# Mutating a minibinder against a DUF1638 domain-containing protein

The target was a DUF1638 domain-containing protein from a Gammaproteobacteria bacterium.

Target sequence: MPDPCLVIACGALAREIQHLKTLNAWHHMTLQCLDAALHNTPAKIPALLASKIKLAESRYQKIFIAYGDCGTQGKIDELIEAHPHISRLPGPHCFAAFAGKTLFEQMNLQDPGIFWLTDFLVRHFDTMVVESLGLNQHPELLPLYFGHYSTAVYLSQEQDEQLLDRAKQAAKRLNLNFQHRAVGYQPLEQPLAWVAA

Starting binder sequence: NNRLYLLYLRIRLYVEKEKFQIRKFAPNLADELKEVDKIMEEARRKAEELEESPDSDDEELIKEIKSLLKEAIKKIEELREKMRNQ

In silico complex, binder last:
Amino acid sequence: MPDPCLVIACGALAREIQHLKTLNAWHHMTLQCLDAALHNTPAKIPALLASKIKLAESRYQKIFIAYGDCGTQGKIDELIEAHPHISRLPGPHCFAAFAGKTLFEQMNLQDPGIFWLTDFLVRHFDTMVVESLGLNQHPELLPLYFGHYSTAVYLSQEQDEQLLDRAKQAAKRLNLNFQHRAVGYQPLEQPLAWVAA
Amino acid sequence: NNRLYLLYLRIRLYVEKEKFQIRKFAPNLADELKEVDKIMEEARRKAEELEESPDSDDEELIKEIKSLLKEAIKKIEELREKMRNQ
């Protein structure tokens, strides 16, 4: 049996990682999640990760932090710098994991105004975006939050026509153009396979 | 007012993503990010000042925070244009 490994992830990735664990029979991989809403309070992420790492490091041979920088201004990298058995998702945001590094960099280089959607964010759009940012009570903030975006790009993991329709409505709610890329699970699977080995 | 601090945090996330891209693909422009950093730090201080006064309706402070955030975005957009043109 391979040595035990731990993935600490945003709750927004939980369904996808659990699916990949089942598909690849990664029975030695444990998944622990932090609240997806922490992306609205990124300063809290490093301390919460540190607590999980401290409790876990004697029990696991590898620990993977399924977070990009996520607005922590390098604090996640500072946290893991002294731990050679701990790594994280590359790049500035968790969305890079869904697109894969190459697609994310190519699209973002051409258009800084992309607002990324995933299956999770579409399912929870009313709670995670509209309610969390107070957009119903403060509609005047919509252009301040989203005026620098032009396009919502939906990176889909599942082929689900109802979810696609909801993604289109989310883009319309934010006054953004809409694009869809069916990316599946492979971009997330590659870094998880490393920690599973 | 809590919403203004959230706005600052969301714009900071956007700015940090763009700083990462500019440093990677246009390192010759990295020194110009110092001005963006100054703007964002001032916005942070003002947003925290507003947050610490929960009943505050200081319209001038709110206006200043919004102006700083728009200025930071504008500078990022200018740097992206320079990056595209090289």

All structures and binding effects described here were predicted by computer, not measured in experiments.

## Trial 1: R80→L

The R80→L mutant was predicted to have lower affinity than the starting design, which remained the reference. From binder helix 3, R80 had hydrogen-bonded to the backbone of target N108 and L109 and rested against L109 and P112. The mutant could not be placed reliably, but leucine's inability to form those side-chain bonds may have mattered.

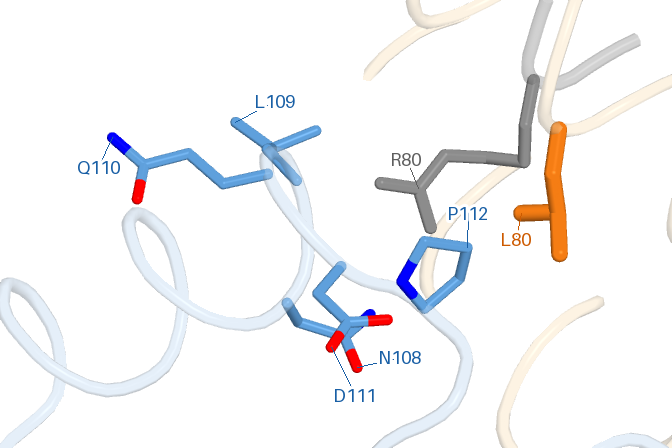
R80→L near target N108, L109 and P112, with the old side chain gray, the new one orange and target residues blue. The close-ups each come from a single predicted structure, whose polar contacts are dashed; the description keeps to bonds found in a majority of the models.

## Trial 2: R10→I

The R10→I change hurt predicted binding. In binder helix 1, R10 had hydrogen-bonded to target N40 while lying against L133 and Y145. No dependable pose emerged, though short, branched isoleucine plausibly lacked the reach to replace arginine.

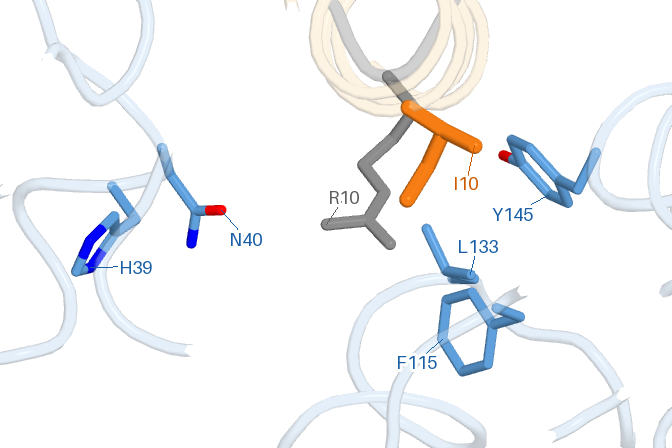
R10→I beside target N40, L133 and Y145.

## Trial 3: E16→I

With E16→I, the binder was predicted to underperform the reference. E16, on helix 1, had leaned against target Q73, whose polar amide may suit glutamate better than a hydrocarbon neighbor. The mutant's own contacts were uncertain.

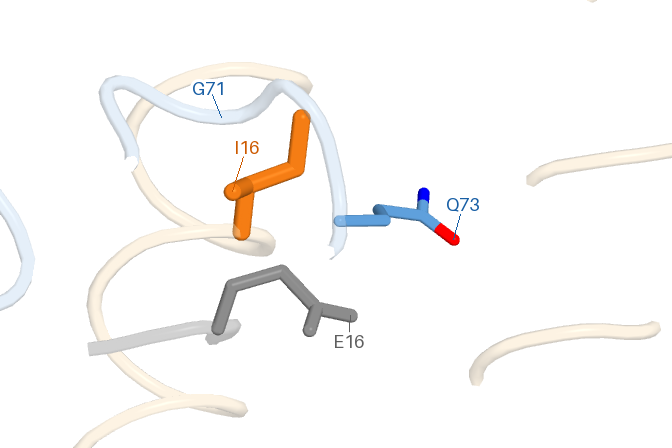
E16→I beside target G71 and Q73.

## Trial 4: R3→Y

R3→Y greatly improved predicted binding and entered the reference. In the binder's N-terminal loop, both residues contacted target L133, G134, H138 and L141 and made a backbone hydrogen bond to Y145. Elsewhere, binder L13 lost contact with target C70. Since position 3 kept its partners, the gain may reflect an aromatic ring fitting this partly hydrophobic patch better than a flexible, charged chain.

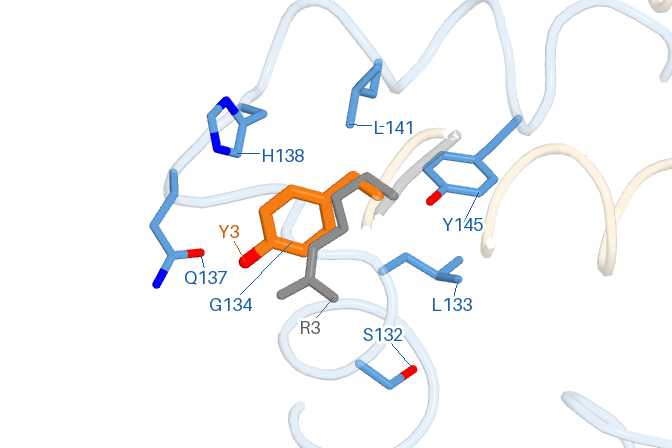
R3→Y among target L133, G134, H138, L141 and Y145.

## Trial 5: N1→G

The prediction classed N1→G as affinity-enhancing, and it was carried forward. Neither residue at the binder's N-terminus touched the target consistently, while binder F20 lost its contacts with target G91 and P92. The contacts did not explain the gain.

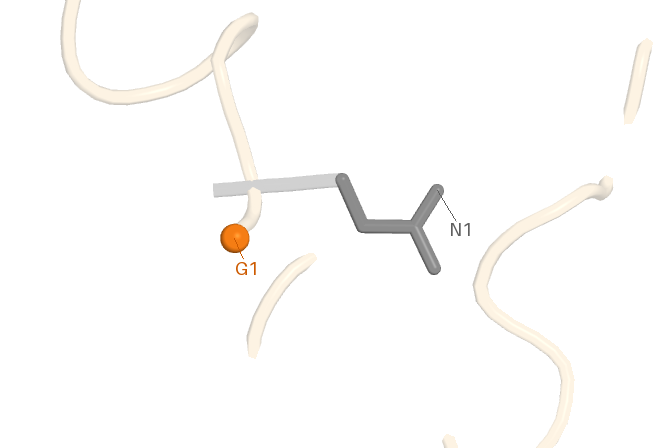
N1→G, with the old binder laid onto the new pose and no target residue close enough to draw.

## Trial 6: R10→I

The R10→I change, now made alongside G1 and Y3, severely hurt predicted binding. In this reference, binder R10 lay against target L133 and Y145 without its earlier hydrogen bond to N40. The mutant again had no trustworthy pose, but the result suggested that arginine's long chain mattered for packing even without that bond.

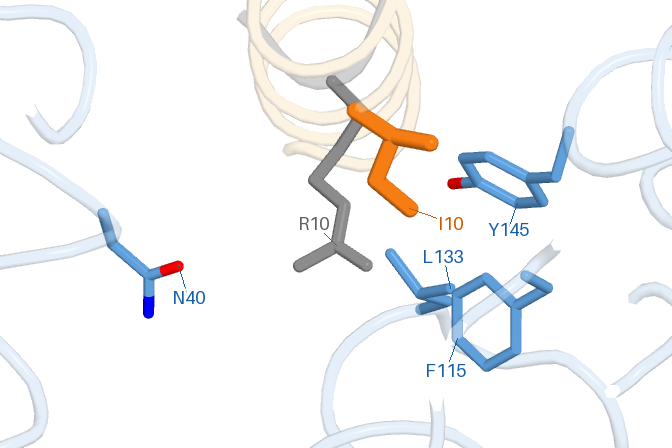
R10→I near target N40, F115, L133 and Y145.

## Trial 7: K70→Y

When K70→Y was assessed, its predicted binding fell far short of the reference. K70, on helix 3, had only grazed target L144, and tyrosine found no lasting partner. Binder F20 regained target G91 and P92. These modest shifts left the size of the penalty unexplained.

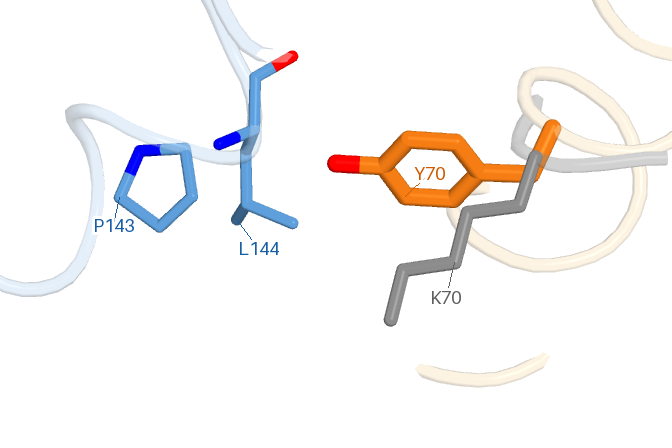
K70→Y beside target P143 and L144.

## Trial 8: Y3→F + I11→V

Y3→F + I11→V weakened predicted binding. Binder F3 kept tyrosine's packing partners and backbone hydrogen bond. On helix 1, I11 had brushed target L144 and H148, whereas the smaller valine reached only H148.

Binder L6 and L9 lost target N40 and P42, respectively, and binder R12 lost its hydrogen bond to the target's G71 backbone, although binder F20 gained target P92. The missing hydroxyl, the shorter side chain or both could have been responsible.

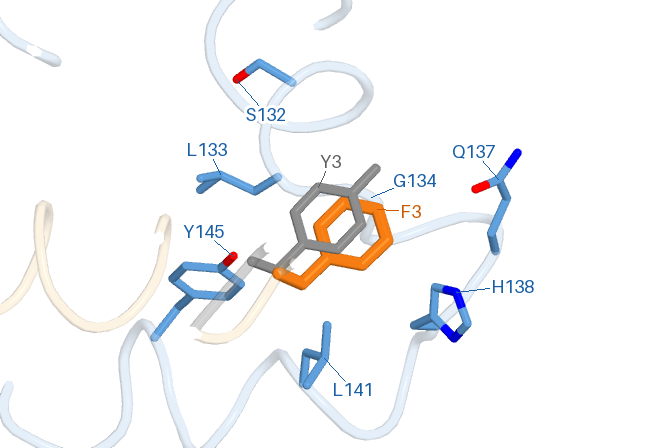
Y3→F among target L133, Q137, H138 and L141.

## Trial 9: L4→M + E18→A

The L4→M + E18→A mutant was computed to be strongly affinity-enhancing and became the reference. Both positions lay in helix 1. Methionine lightly touched target L141, where leucine had made no steady contact. Alanine kept glutamate's contact with target P112 but gave up its hydrogen bond to N108.

Binder Y14 gained packing against target P112 and G113, and binder K17 also reached P112. Meanwhile, target N108 lost its hydrogen bond with binder K17 and its contact with binder Q21, and binder Y3 lost its backbone bond to target Y145. A small, uncharged alanine may have let the helix settle against the target's P112 loop, but neither mutation was tried alone.

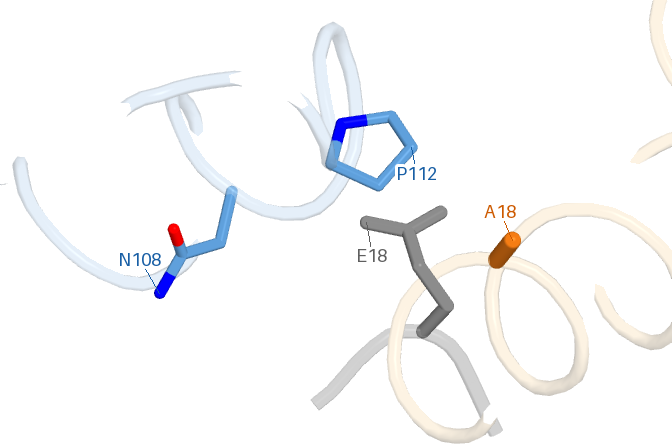
E18→A beside target N108 and P112.

## Trial 10: R10→L + Y14→N

The R10→L + Y14→N change sharply hurt predicted binding and left the pose uncertain. On helix 1, R10 had covered target L133 and Y145, while Y14 had spanned target P112, G113, H148 and Y149. The shorter replacements probably could not cover that surface, though their separate costs were unknown.

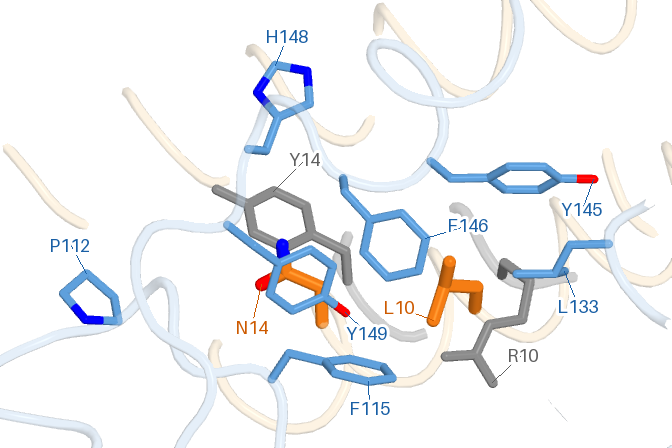
R10→L + Y14→N near target P112, L133, Y145, H148 and Y149.

## Trial 11: M4→L + L6→R

The binder carrying M4→L + L6→R underperformed the reference in the prediction. Restoring leucine at position 4 removed the light touch on target L141. Further along helix 1, R6 kept target N40 but exchanged hydrophobic L133 for polar S132.

Binder Y3 and L7 gained backbone hydrogen bonds to target Y145, and binder I11 gained packing against target L144. The nonpolar contacts lost at the mutated positions may have outweighed these additions.

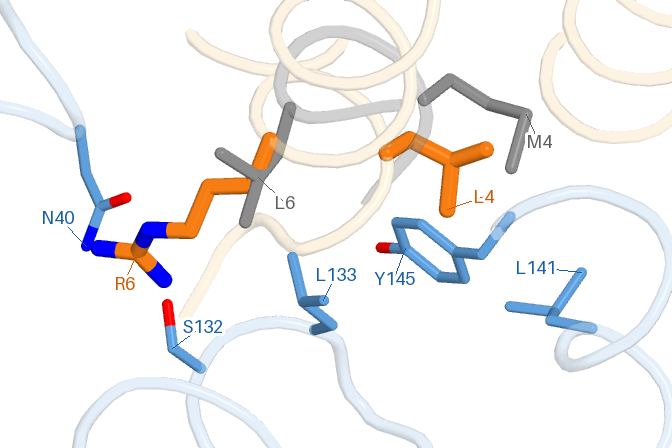
M4→L + L6→R near target N40, S132, L133 and L141.

## Trial 12: L7→D

L7→D greatly weakened predicted binding. L7, on helix 1, had nestled against target L144 and Y145. No reliable mutant pose was available, but stripping water from a carboxylate to place it against such nonpolar surfaces would likely be costly.

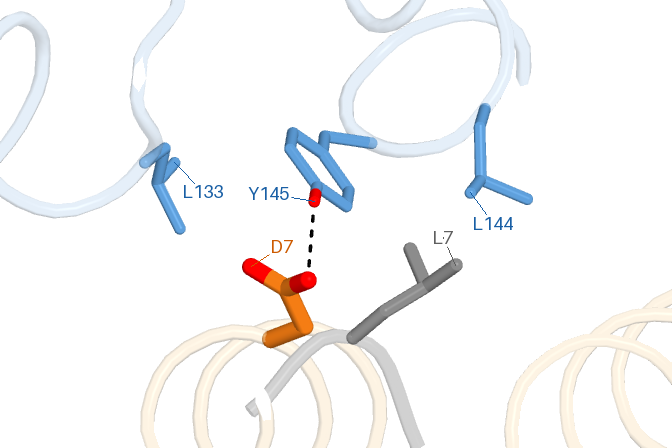
L7→D beside target L133, L144 and Y145.

## Trial 13: L6→R + R80→K

The L6→R + R80→K mutant was predicted to be strongly affinity-reducing. Binder L6 had contacted target N40 and L133, whereas arginine lay against target S132 and hydrogen-bonded to its backbone. Binder R80 by now contacted only target P112, as did lysine.

Elsewhere, binder A18 lost target P112, binder K24 lost target L109, and binder Q21 lost its hydrogen bond to the target's Q110 backbone. This loosening may explain the drop, but it could not be assigned to either mutation.

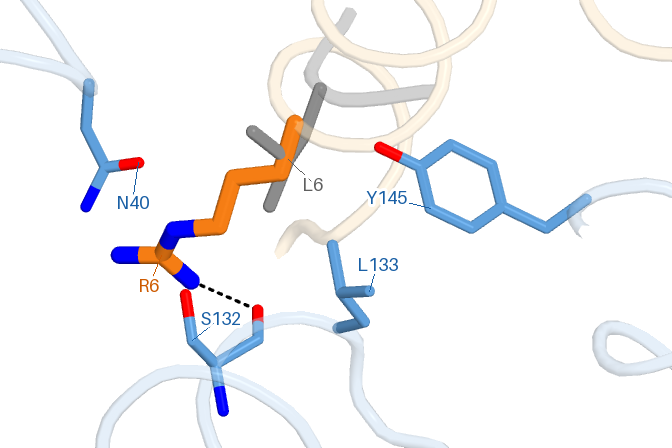
L6→R near target N40, S132 and L133.

## Trial 14: K24→H + K70→R

The K24→H + K70→R change was roughly neutral for predicted binding and was not kept. H24 on helix 1 still met target L109, and R70 on helix 3 still met target L144. Both apparently supplied packing much like that of the lysines they replaced.

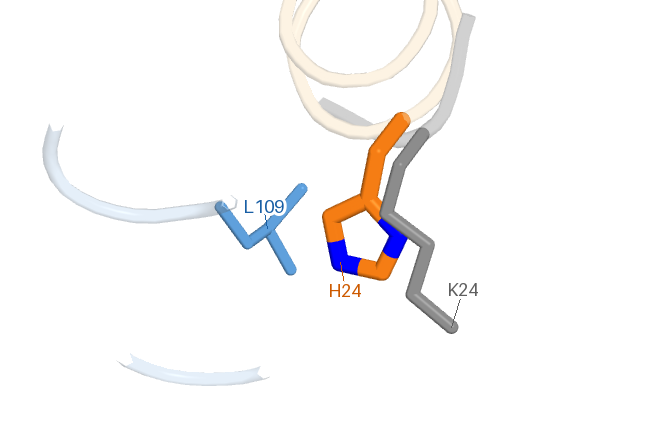
K24→H beside target L109.

## Trial 15: A18→R + R80→L

With A18→R + R80→L, the modelled binder performed far below the reference. Binder R18 retained the contact with target P112, but binder L80 had no persistent partner. Binder Y14 lost target P112 and G113, and binder K17 lost P112, reversing the packing gained in trial 9. Bulk at position 18 may have held the helix away, although R80→L had already been unfavorable alone in the starting design.

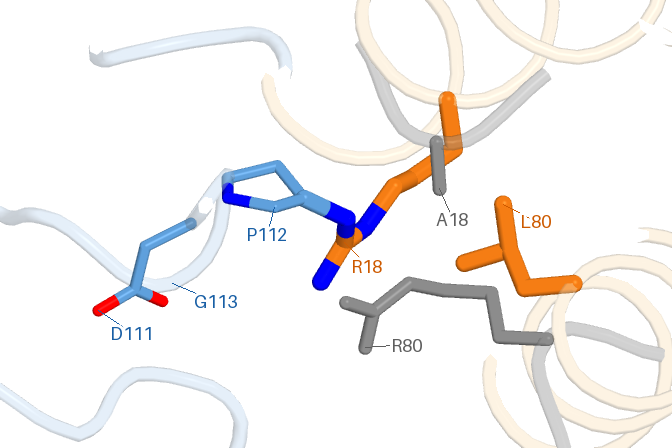
A18→R + R80→L near target D111, P112 and G113.

## Trial 16: F20→V

F20→V had essentially no effect on predicted binding, so the reference stood. F20, on helix 1, had rested against target L109, which valine only skimmed. The aromatic ring therefore seemed dispensable here.

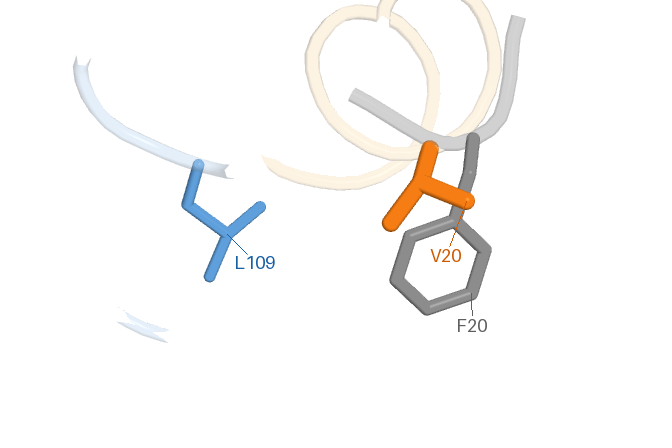
F20→V beside target L109.

## The final design and what the predictions favored

The best design carried N1→G + R3→Y + L4→M + E18→A. It was predicted to bind far better than the starting design, with a confidently modelled interface.

Final binder sequence: GNYMYLLYLRIRLYVEKAKFQIRKFAPNLADELKEVDKIMEEARRKAEELEESPDSDDEELIKEIKSLLKEAIKKIEELREKMRNQ

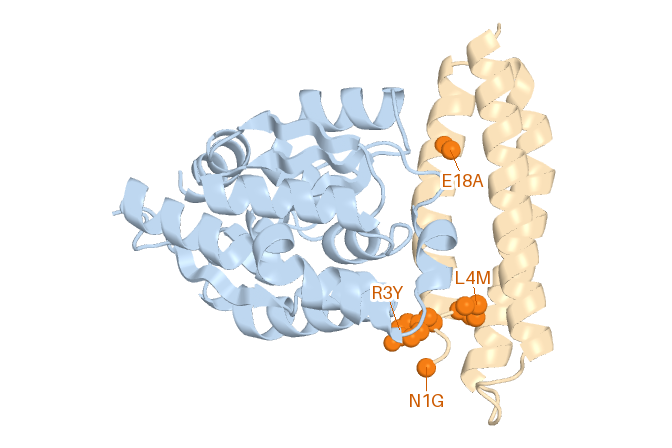
The whole final complex, with the target pale blue, the binder pale orange and side chains that differ from the start as orange spheres.

The predictions favored broad packing across the target's L133, L141, L144 and Y145. On the binder, this meant tyrosine at position 3, which in the final model also hydrogen-bonded to target Q137, hydrophobic leucine at 7 and long-chained arginine at 10. Leucine also seemed preferable at 6, though only paired mutations tested it.

Around target P112, the favored binder combined aromatic Y14, small A18 and long K17 and R80, while binder Q21 hydrogen-bonded to the nearby target backbone. Binder positions 20 and 24, facing target L109, appeared more tolerant.

The predictions argued against aspartate at binder position 7, shorter aliphatic residues at 10, isoleucine at 16, tyrosine at 70 and leucine at 80. Less certainly, because they came with other mutations, they also disfavored arginine at 6 or 18 and the loss of the ring at 14.